# Designing a minibinder for the flagellar chaperone FliS

The target is the flagellar secretion chaperone FliS from Thermodesulfobacteriales: MALATYKQVETTTFTDKGWILLKLYEGLLESVRMATKAILAGNMAEKGRHLTKAIAIVGELNAALDRNLQEELVANLEGLYLFIQQELTWANLKNEVSHLKNVEKVLNILYEAWKEAVKQERKAEKENE

The starting design is a 63-residue minibinder: MTRKEYYLKQLKALKKALKSIAKIFGGKMAKEKIKKLLKEFAEFFASQGLADEDELEKILEED

Predicted complex (target, then binder):
Amino acid sequence: MALATYKQVETTTFTDKGWILLKLYEGLLESVRMATKAILAGNMAEKGRHLTKAIAIVGELNAALDRNLQEELVANLEGLYLFIQQELTWANLKNEVSHLKNVEKVLNILYEAWKEAVKQERKAEKENE
Amino acid sequence: MTRKEYYLKQLKALKKALKSIAKIFGGKMAKEKIKKLLKEFAEFFASQGLADEDELEKILEED
């Protein structure tokens, strides 16, 4: 049910779609953490590299939403992804880790929820085999 | 939109997103986890001066 919120990837199964979503969140979280380290270390080149990657991943998450479903979930996720993009932009402009901490808090919450959803869909699929 | 209104909007969106995601695994356990996660969000942003605790508690108590 929740994985139907995202468009199907051309060559993937439903199990692979859940895996891809979790990997995108994991990569995004890592990029945010590395950008935080880079700002604290005064390494602006590393900050730029990791924030560019983070912004790209959020863009992929936002682009992957299936807006034809017009579900409340899609609208709320879109709003949250836009919020994350704005916080990442502010972190980059101001060199302030507080914006990255905001992003990480929201992302960890969403990631935990998606991880449980993927686990439950995988369990349900096995029981129907 | 004020700074505090901006972050309050995100809490509301997060609450609704978590409720929709939780419908997959339902039950009391899922509701308790959602409540804990939303409280963590609320406490974090209140500690940053980005949200009013009273407004956050209202949202946490709804559904």

The site lies on target helices between E72 and E121, where hydrophobic residues such as L73, L80, F83 and I109 sit among polar and charged ones. The binder meets it with its first two helices and the loop between them. All structures and binding effects here are computed, not measured. Each mutant is built from and compared with the reference, the best binder design so far.

## 1. S20A

What does S20A, in helix 1, do? Predicted binding is essentially unchanged. Alanine rests against target L73 as serine does, suggesting that the hydroxyl is dispensable. Elsewhere, binder M29 gains contact with target E116, and binder K33 loses its salt bridge to target E112. The starting design remains the reference.

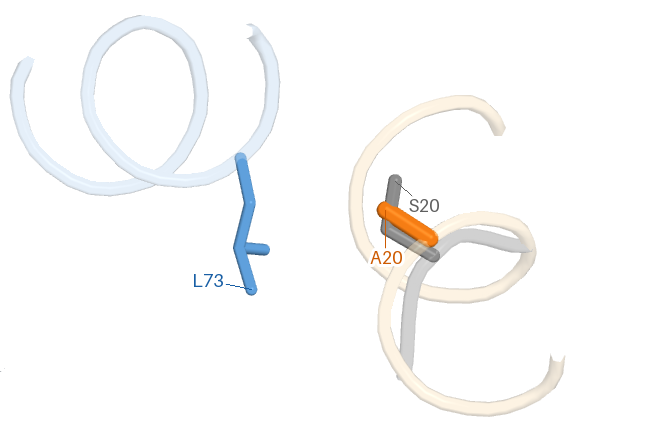
S20A beside target L73, with the old side chain in gray, the new one in orange and target residues in blue. Only one of the repeated predictions is pictured each time, with dashes for its possible hydrogen bonds; the text goes by what most predictions agree on, which may be fewer bonds.

## 2. L14Y

How does L14Y, midway along helix 1, fare? It is computed to be highly unfavorable and is dropped. Leucine nestles among target L80, I109 and L110, whereas the mutant cannot be placed reliably on the target. A rigid ring with a polar tip probably fits this aliphatic patch badly.

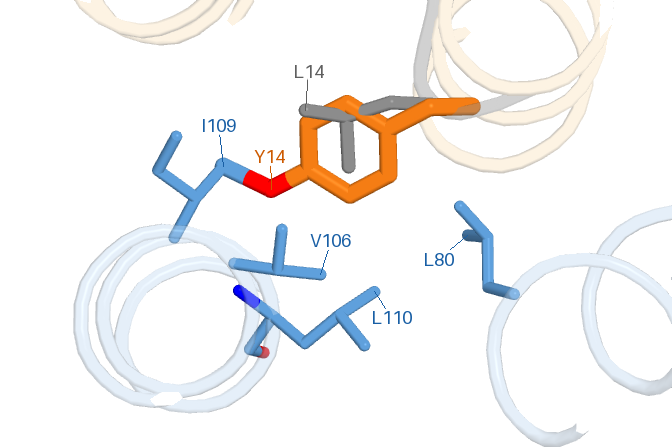
L14Y with target L80, V106, I109 and L110.

## 3. A13Q/I21A/L37F

What follows from A13Q/I21A/L37F? The mutant is a far poorer predicted binder, with no dependable bound structure. In the reference, A13 lies against target N76 and L80, I21 against L73, A113 and W114, and L37 against I109. Shortening I21 may leave a hydrophobic gap, while the two larger residues may crowd the interface. The effects cannot be separated, and none of the mutations is kept.

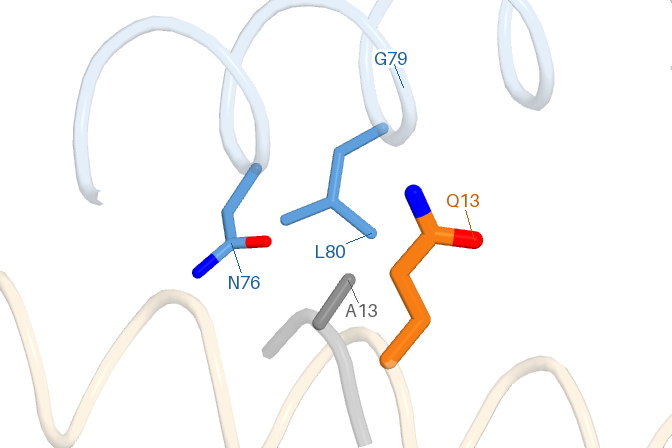
A13Q with target N76, G79 and L80.

## 4. A13L/I21R

And A13L/I21R, both in helix 1? This pair is predicted to bind much more weakly and is discarded. Its binding mode is uncertain, but arginine would bring a charge to the nonpolar target residues L73, A113 and W114. Leucine may also be too large for alanine's place against target L80. Either or both could be responsible.

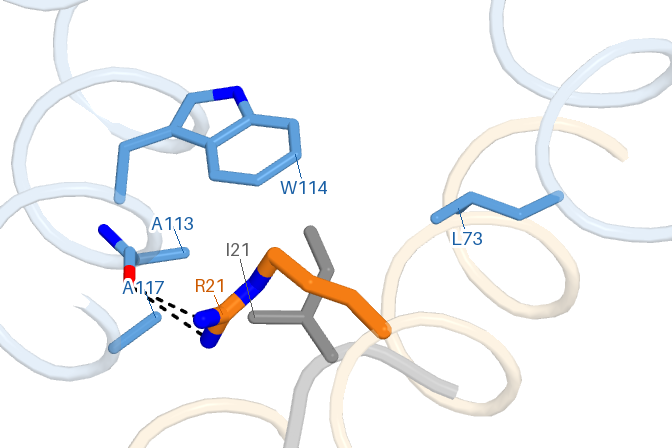
I21R with target L73, A113, W114 and A117.

## 5. Y7S/S20P/I21A

What is the effect of Y7S/S20P/I21A? It is computed to be strongly unfavorable, so the reference stands. Binder Y7 lies against target F83 and hydrogen-bonds to E87, and serine is probably too short to do either. Proline may distort helix 1, and I21A again removes hydrophobic bulk. No trustworthy complex emerges to distinguish these explanations.

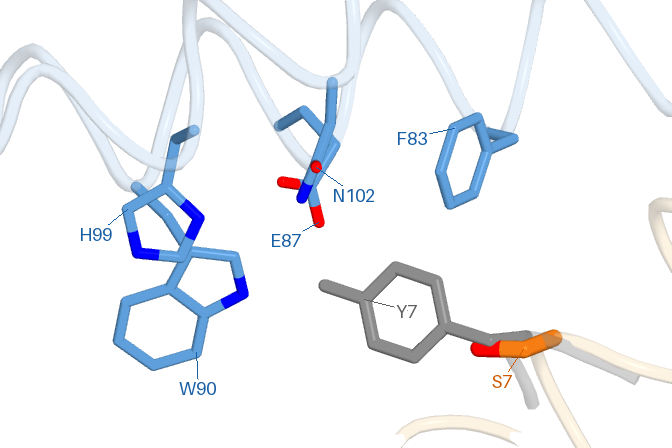
Y7S with target F83, E87, W90, H99 and N102.

## 6. Y6H/K16P/K33Q

How does Y6H/K16P/K33Q compare? Predicted binding is far weaker, and the mutant is set aside without a clear docking position. In the reference, Y6 meets target F83 and W90, K16 meets N76, and K33 pairs with E112. Since the S20A mutant loses that salt bridge at no evident cost, a helix-breaking proline or the smaller, more polar histidine is the likelier cause.

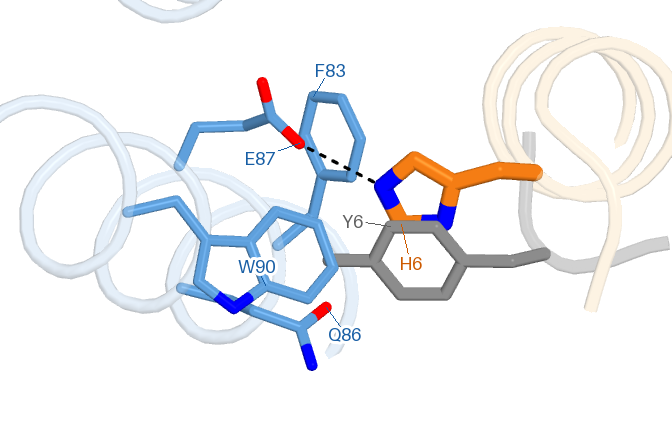
Y6H with target F83, Q86, E87 and W90.

## 7. F25D/K33R/F44D

What about F25D/K33R/F44D, in the loop and helix 2? The combination is computed to be roughly neutral and is not adopted. Aspartate at 25 gives up phenylalanine's contacts with target E116, A117 and Q120, while R33 preserves the salt bridge to E112. At 44, packing against target N102 and K105 becomes a salt bridge to K105. Binder I34 also gains target A113, and binder Y6 loses W90. Gains may offset losses, or these positions may simply be tolerant.

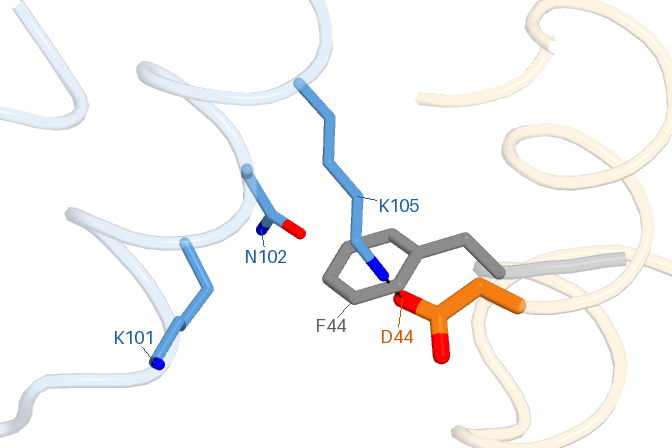
F44D with target K101, N102 and K105.

## 8. A13D/L14N/F45W

Where does A13D/L14N/F45W leave the design? It is a poorer predicted binder and is not retained. With its placement unresolved, the old contacts are the only guide. A13 and L14 both touch target L80, so charged and polar replacements would probably be costly to bury. Tryptophan also adds bulk where F45 meets target N102.

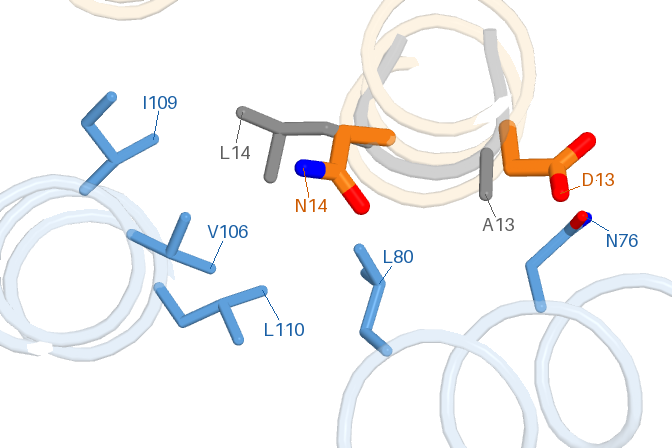
L14N and A13D, overlaid on the reference pose, with target N76, L80, V106, I109 and L110.

## 9. Q10T/L14A

What happens with Q10T/L14A? The mutant is predicted to bind more weakly, leaving the reference unchanged. It has no reliable bound arrangement. Threonine shortens the side chain facing target F83, and alanine would leave space among L80, I109 and L110. Together with L14Y, this suggests that position 14 needs a closely matched hydrophobe, though Q10T may contribute.

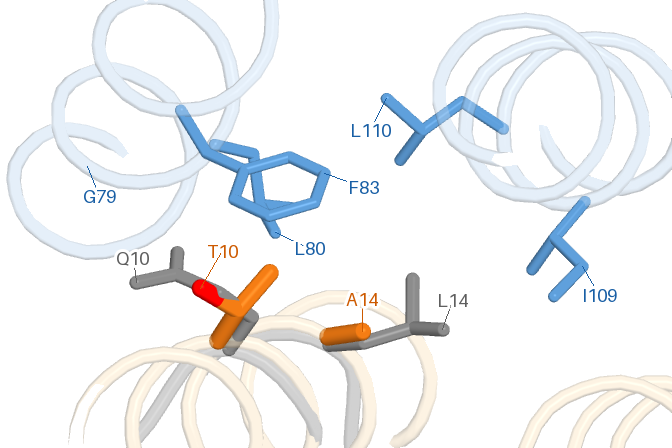
L14A and Q10T with target G79, L80, F83, I109 and L110.

## 10. E40W

How does E40W, in helix 2, turn out? It is computed to be very unfavorable and is rejected. Glutamate only grazes target K105, yet the mutant loses any well-defined binding position. Added bulk or the loss of negative charge near that lysine might matter, but so slight a contact does not explain so large an effect.

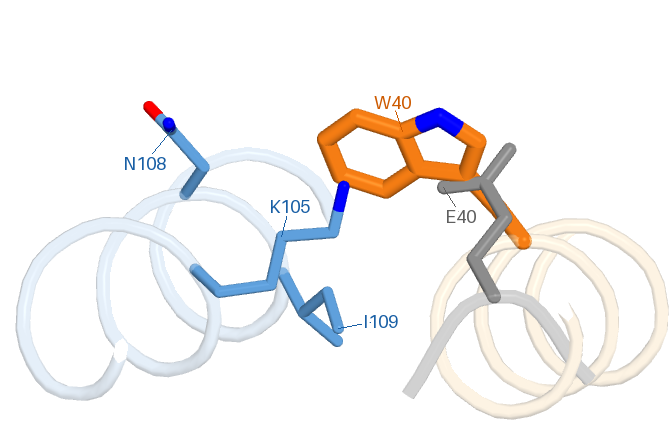
E40W with target K105, N108 and I109.

## 11. Q10V/L37K

What does Q10V/L37K bring? Predicted binding stays about level, and the reference is kept. Valine retains glutamine's contact with target F83, and lysine retains leucine's with I109, presumably through the hydrocarbon part of its side chain. The salt bridge from binder K33 to target E112 disappears, again with no net penalty.

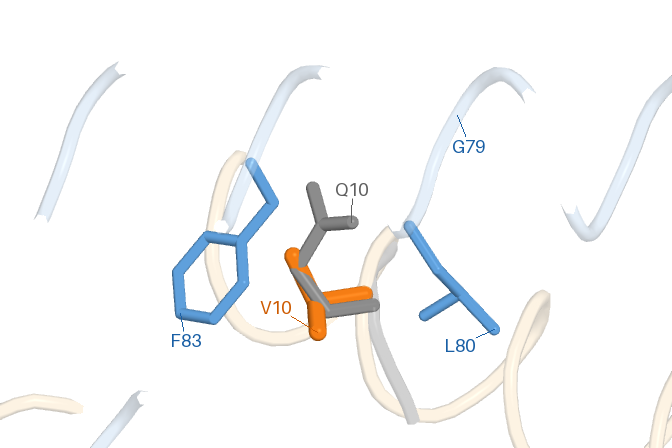
Q10V with target G79, L80 and F83.

## 12. M29E

What comes of M29E, early in helix 2? It is computed to be favorable and becomes the new reference. Neither residue touches the target consistently, so contacts do not account for the gain. Glutamate may stabilize the start of the helix or offset the binder's nearby lysines.

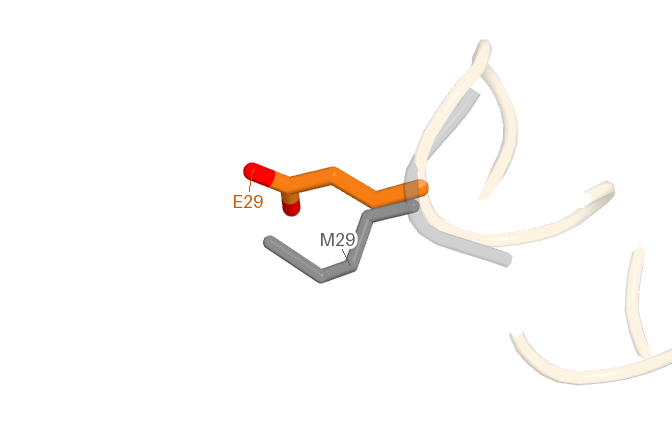
M29E, with no target residue near enough to be drawn.

## 13. F44Y/L56V

How does F44Y/L56V perform on this background? The mutant is predicted to bind much more tightly, and both mutations join M29E in the reference. Tyrosine keeps phenylalanine's packing against target K101 and K105 and adds a hydrogen bond to N102. A ring with a hydroxyl plausibly suits this polar patch. Position 56, in helix 3, has no lasting target contact before or after, but it could act through the binder's fold, so F44Y cannot take sole credit.

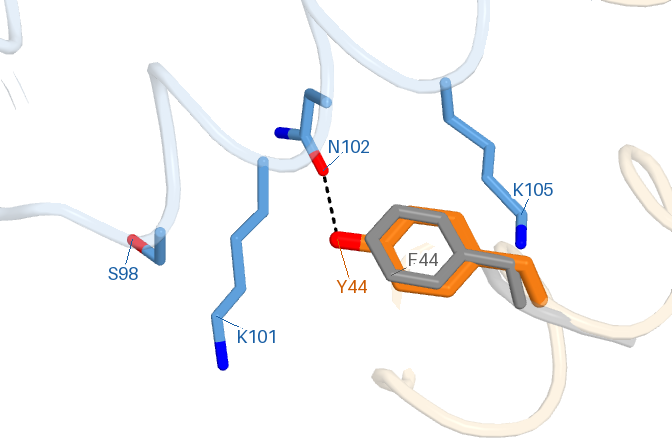
F44Y with target S98, K101, N102 and K105.

## 14. Q10K/A17G/L50F

What does Q10K/A17G/L50F do? It is a much poorer predicted binder, lacking a credible docked structure, and is dropped. Lysine would place a charge by target F83. A17 brushes target L73, N76, L77 and L80, and glycine could both loosen that fit and weaken helix 1. Loop residue L50, just within reach of target N102, becomes bulkier. Their individual effects are unknown.

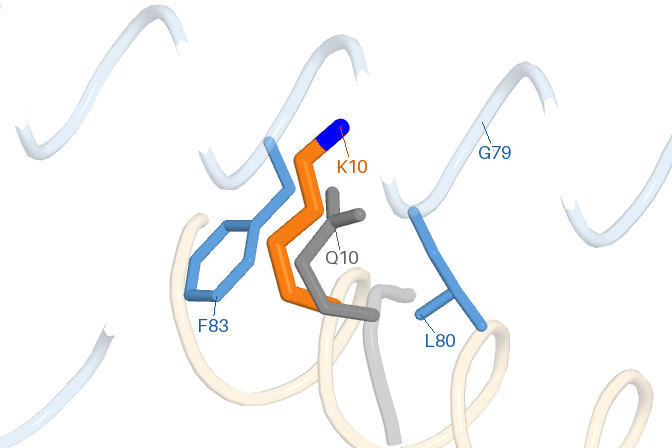
Q10K with target G79, L80 and F83.

## 15. F25Q/L37V/E40D

What is the result of F25Q/L37V/E40D? It is computed to be markedly unfavorable and is not carried forward. In the reference, F25 lies against target E116, A117 and Q120, L37 touches I109 and E112, and E40 makes no persistent contact. The mutant's position is uncertain. Because mutant 7 tolerates losing F25, suspicion falls more on valine and aspartate, which are shorter and less helix-friendly than the residues they replace.

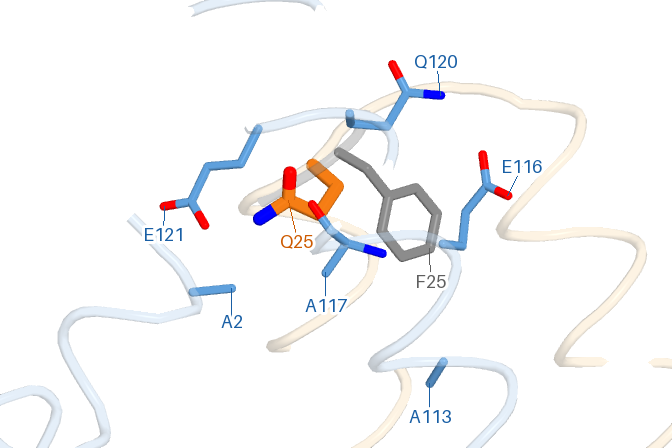
F25Q with target A113, E116, A117, Q120 and E121.

## 16. G27S/I34A/L37K

How does G27S/I34A/L37K fare? It is a better predicted binder and becomes the reference. Loop position 27 stays clear of the target, A34 gives up isoleucine's contact with target A113, and K37 keeps I109 but not E112. Binder F45 regains target N102, while the K33 salt bridge and the Y44 hydrogen bond both vanish. These contacts do not explain the improvement, which may reflect a subtle change in how the helices sit.

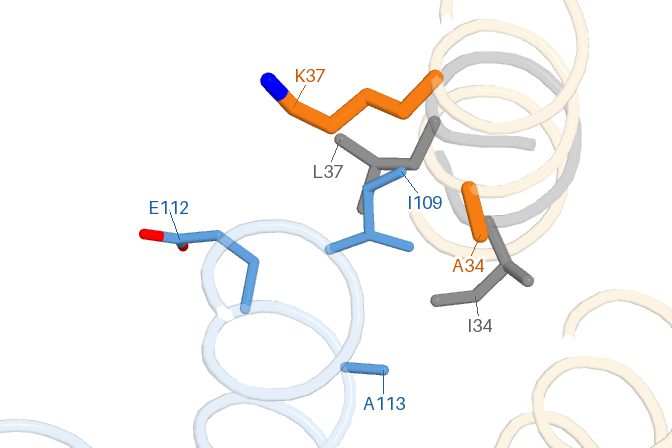
L37K and I34A with target I109, E112 and A113.

## What the predictions favor

The best design overall carries G27S/M29E/I34A/L37K/F44Y/L56V. It has a confidently modelled interface and is a far better predicted binder than the start.

Its sequence is: MTRKEYYLKQLKALKKALKSIAKIFGSKEAKEKAKKKLKEFAEYFASQGLADEDEVEKILEED

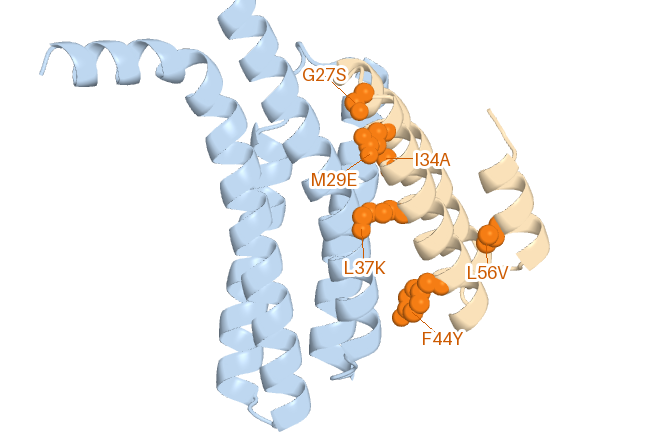
The final complex, with the target in pale blue, the binder in pale orange and side chains that differ from the start as orange spheres.

The predictions favor a close hydrophobic fit along binder helix 1, which ends up unmutated. Leucine at 14 fills the patch formed by target L80, I109 and L110, and isoleucine at 21 meets L73, A113 and W114. Small residues sit at 13, 17 and 20, and tyrosines at 6 and 7 cover target F83, with Y7 hydrogen-bonding to E87. Binder L18 and F41 add packing on target I109. Of these apparent preferences, only those at 14 and 20 rest on single mutations.

Other positions allow more variety. Binder position 10 accepts glutamine or valine, and 37 accepts leucine or lysine against target I109. Near target K101, N102 and K105, the favored design has tyrosine at 44, although its hydrogen bond does not persist. The salt bridge to target E112 appears optional, and glutamate at binder position 29 helps predicted binding without a steady contact.

The predictions argue against tyrosine at 14 and tryptophan at 40. More tentatively, they disfavor shrinking or adding polarity at 14 and 21, enlarging 13, shortening 7, and putting proline or glycine within helix 1.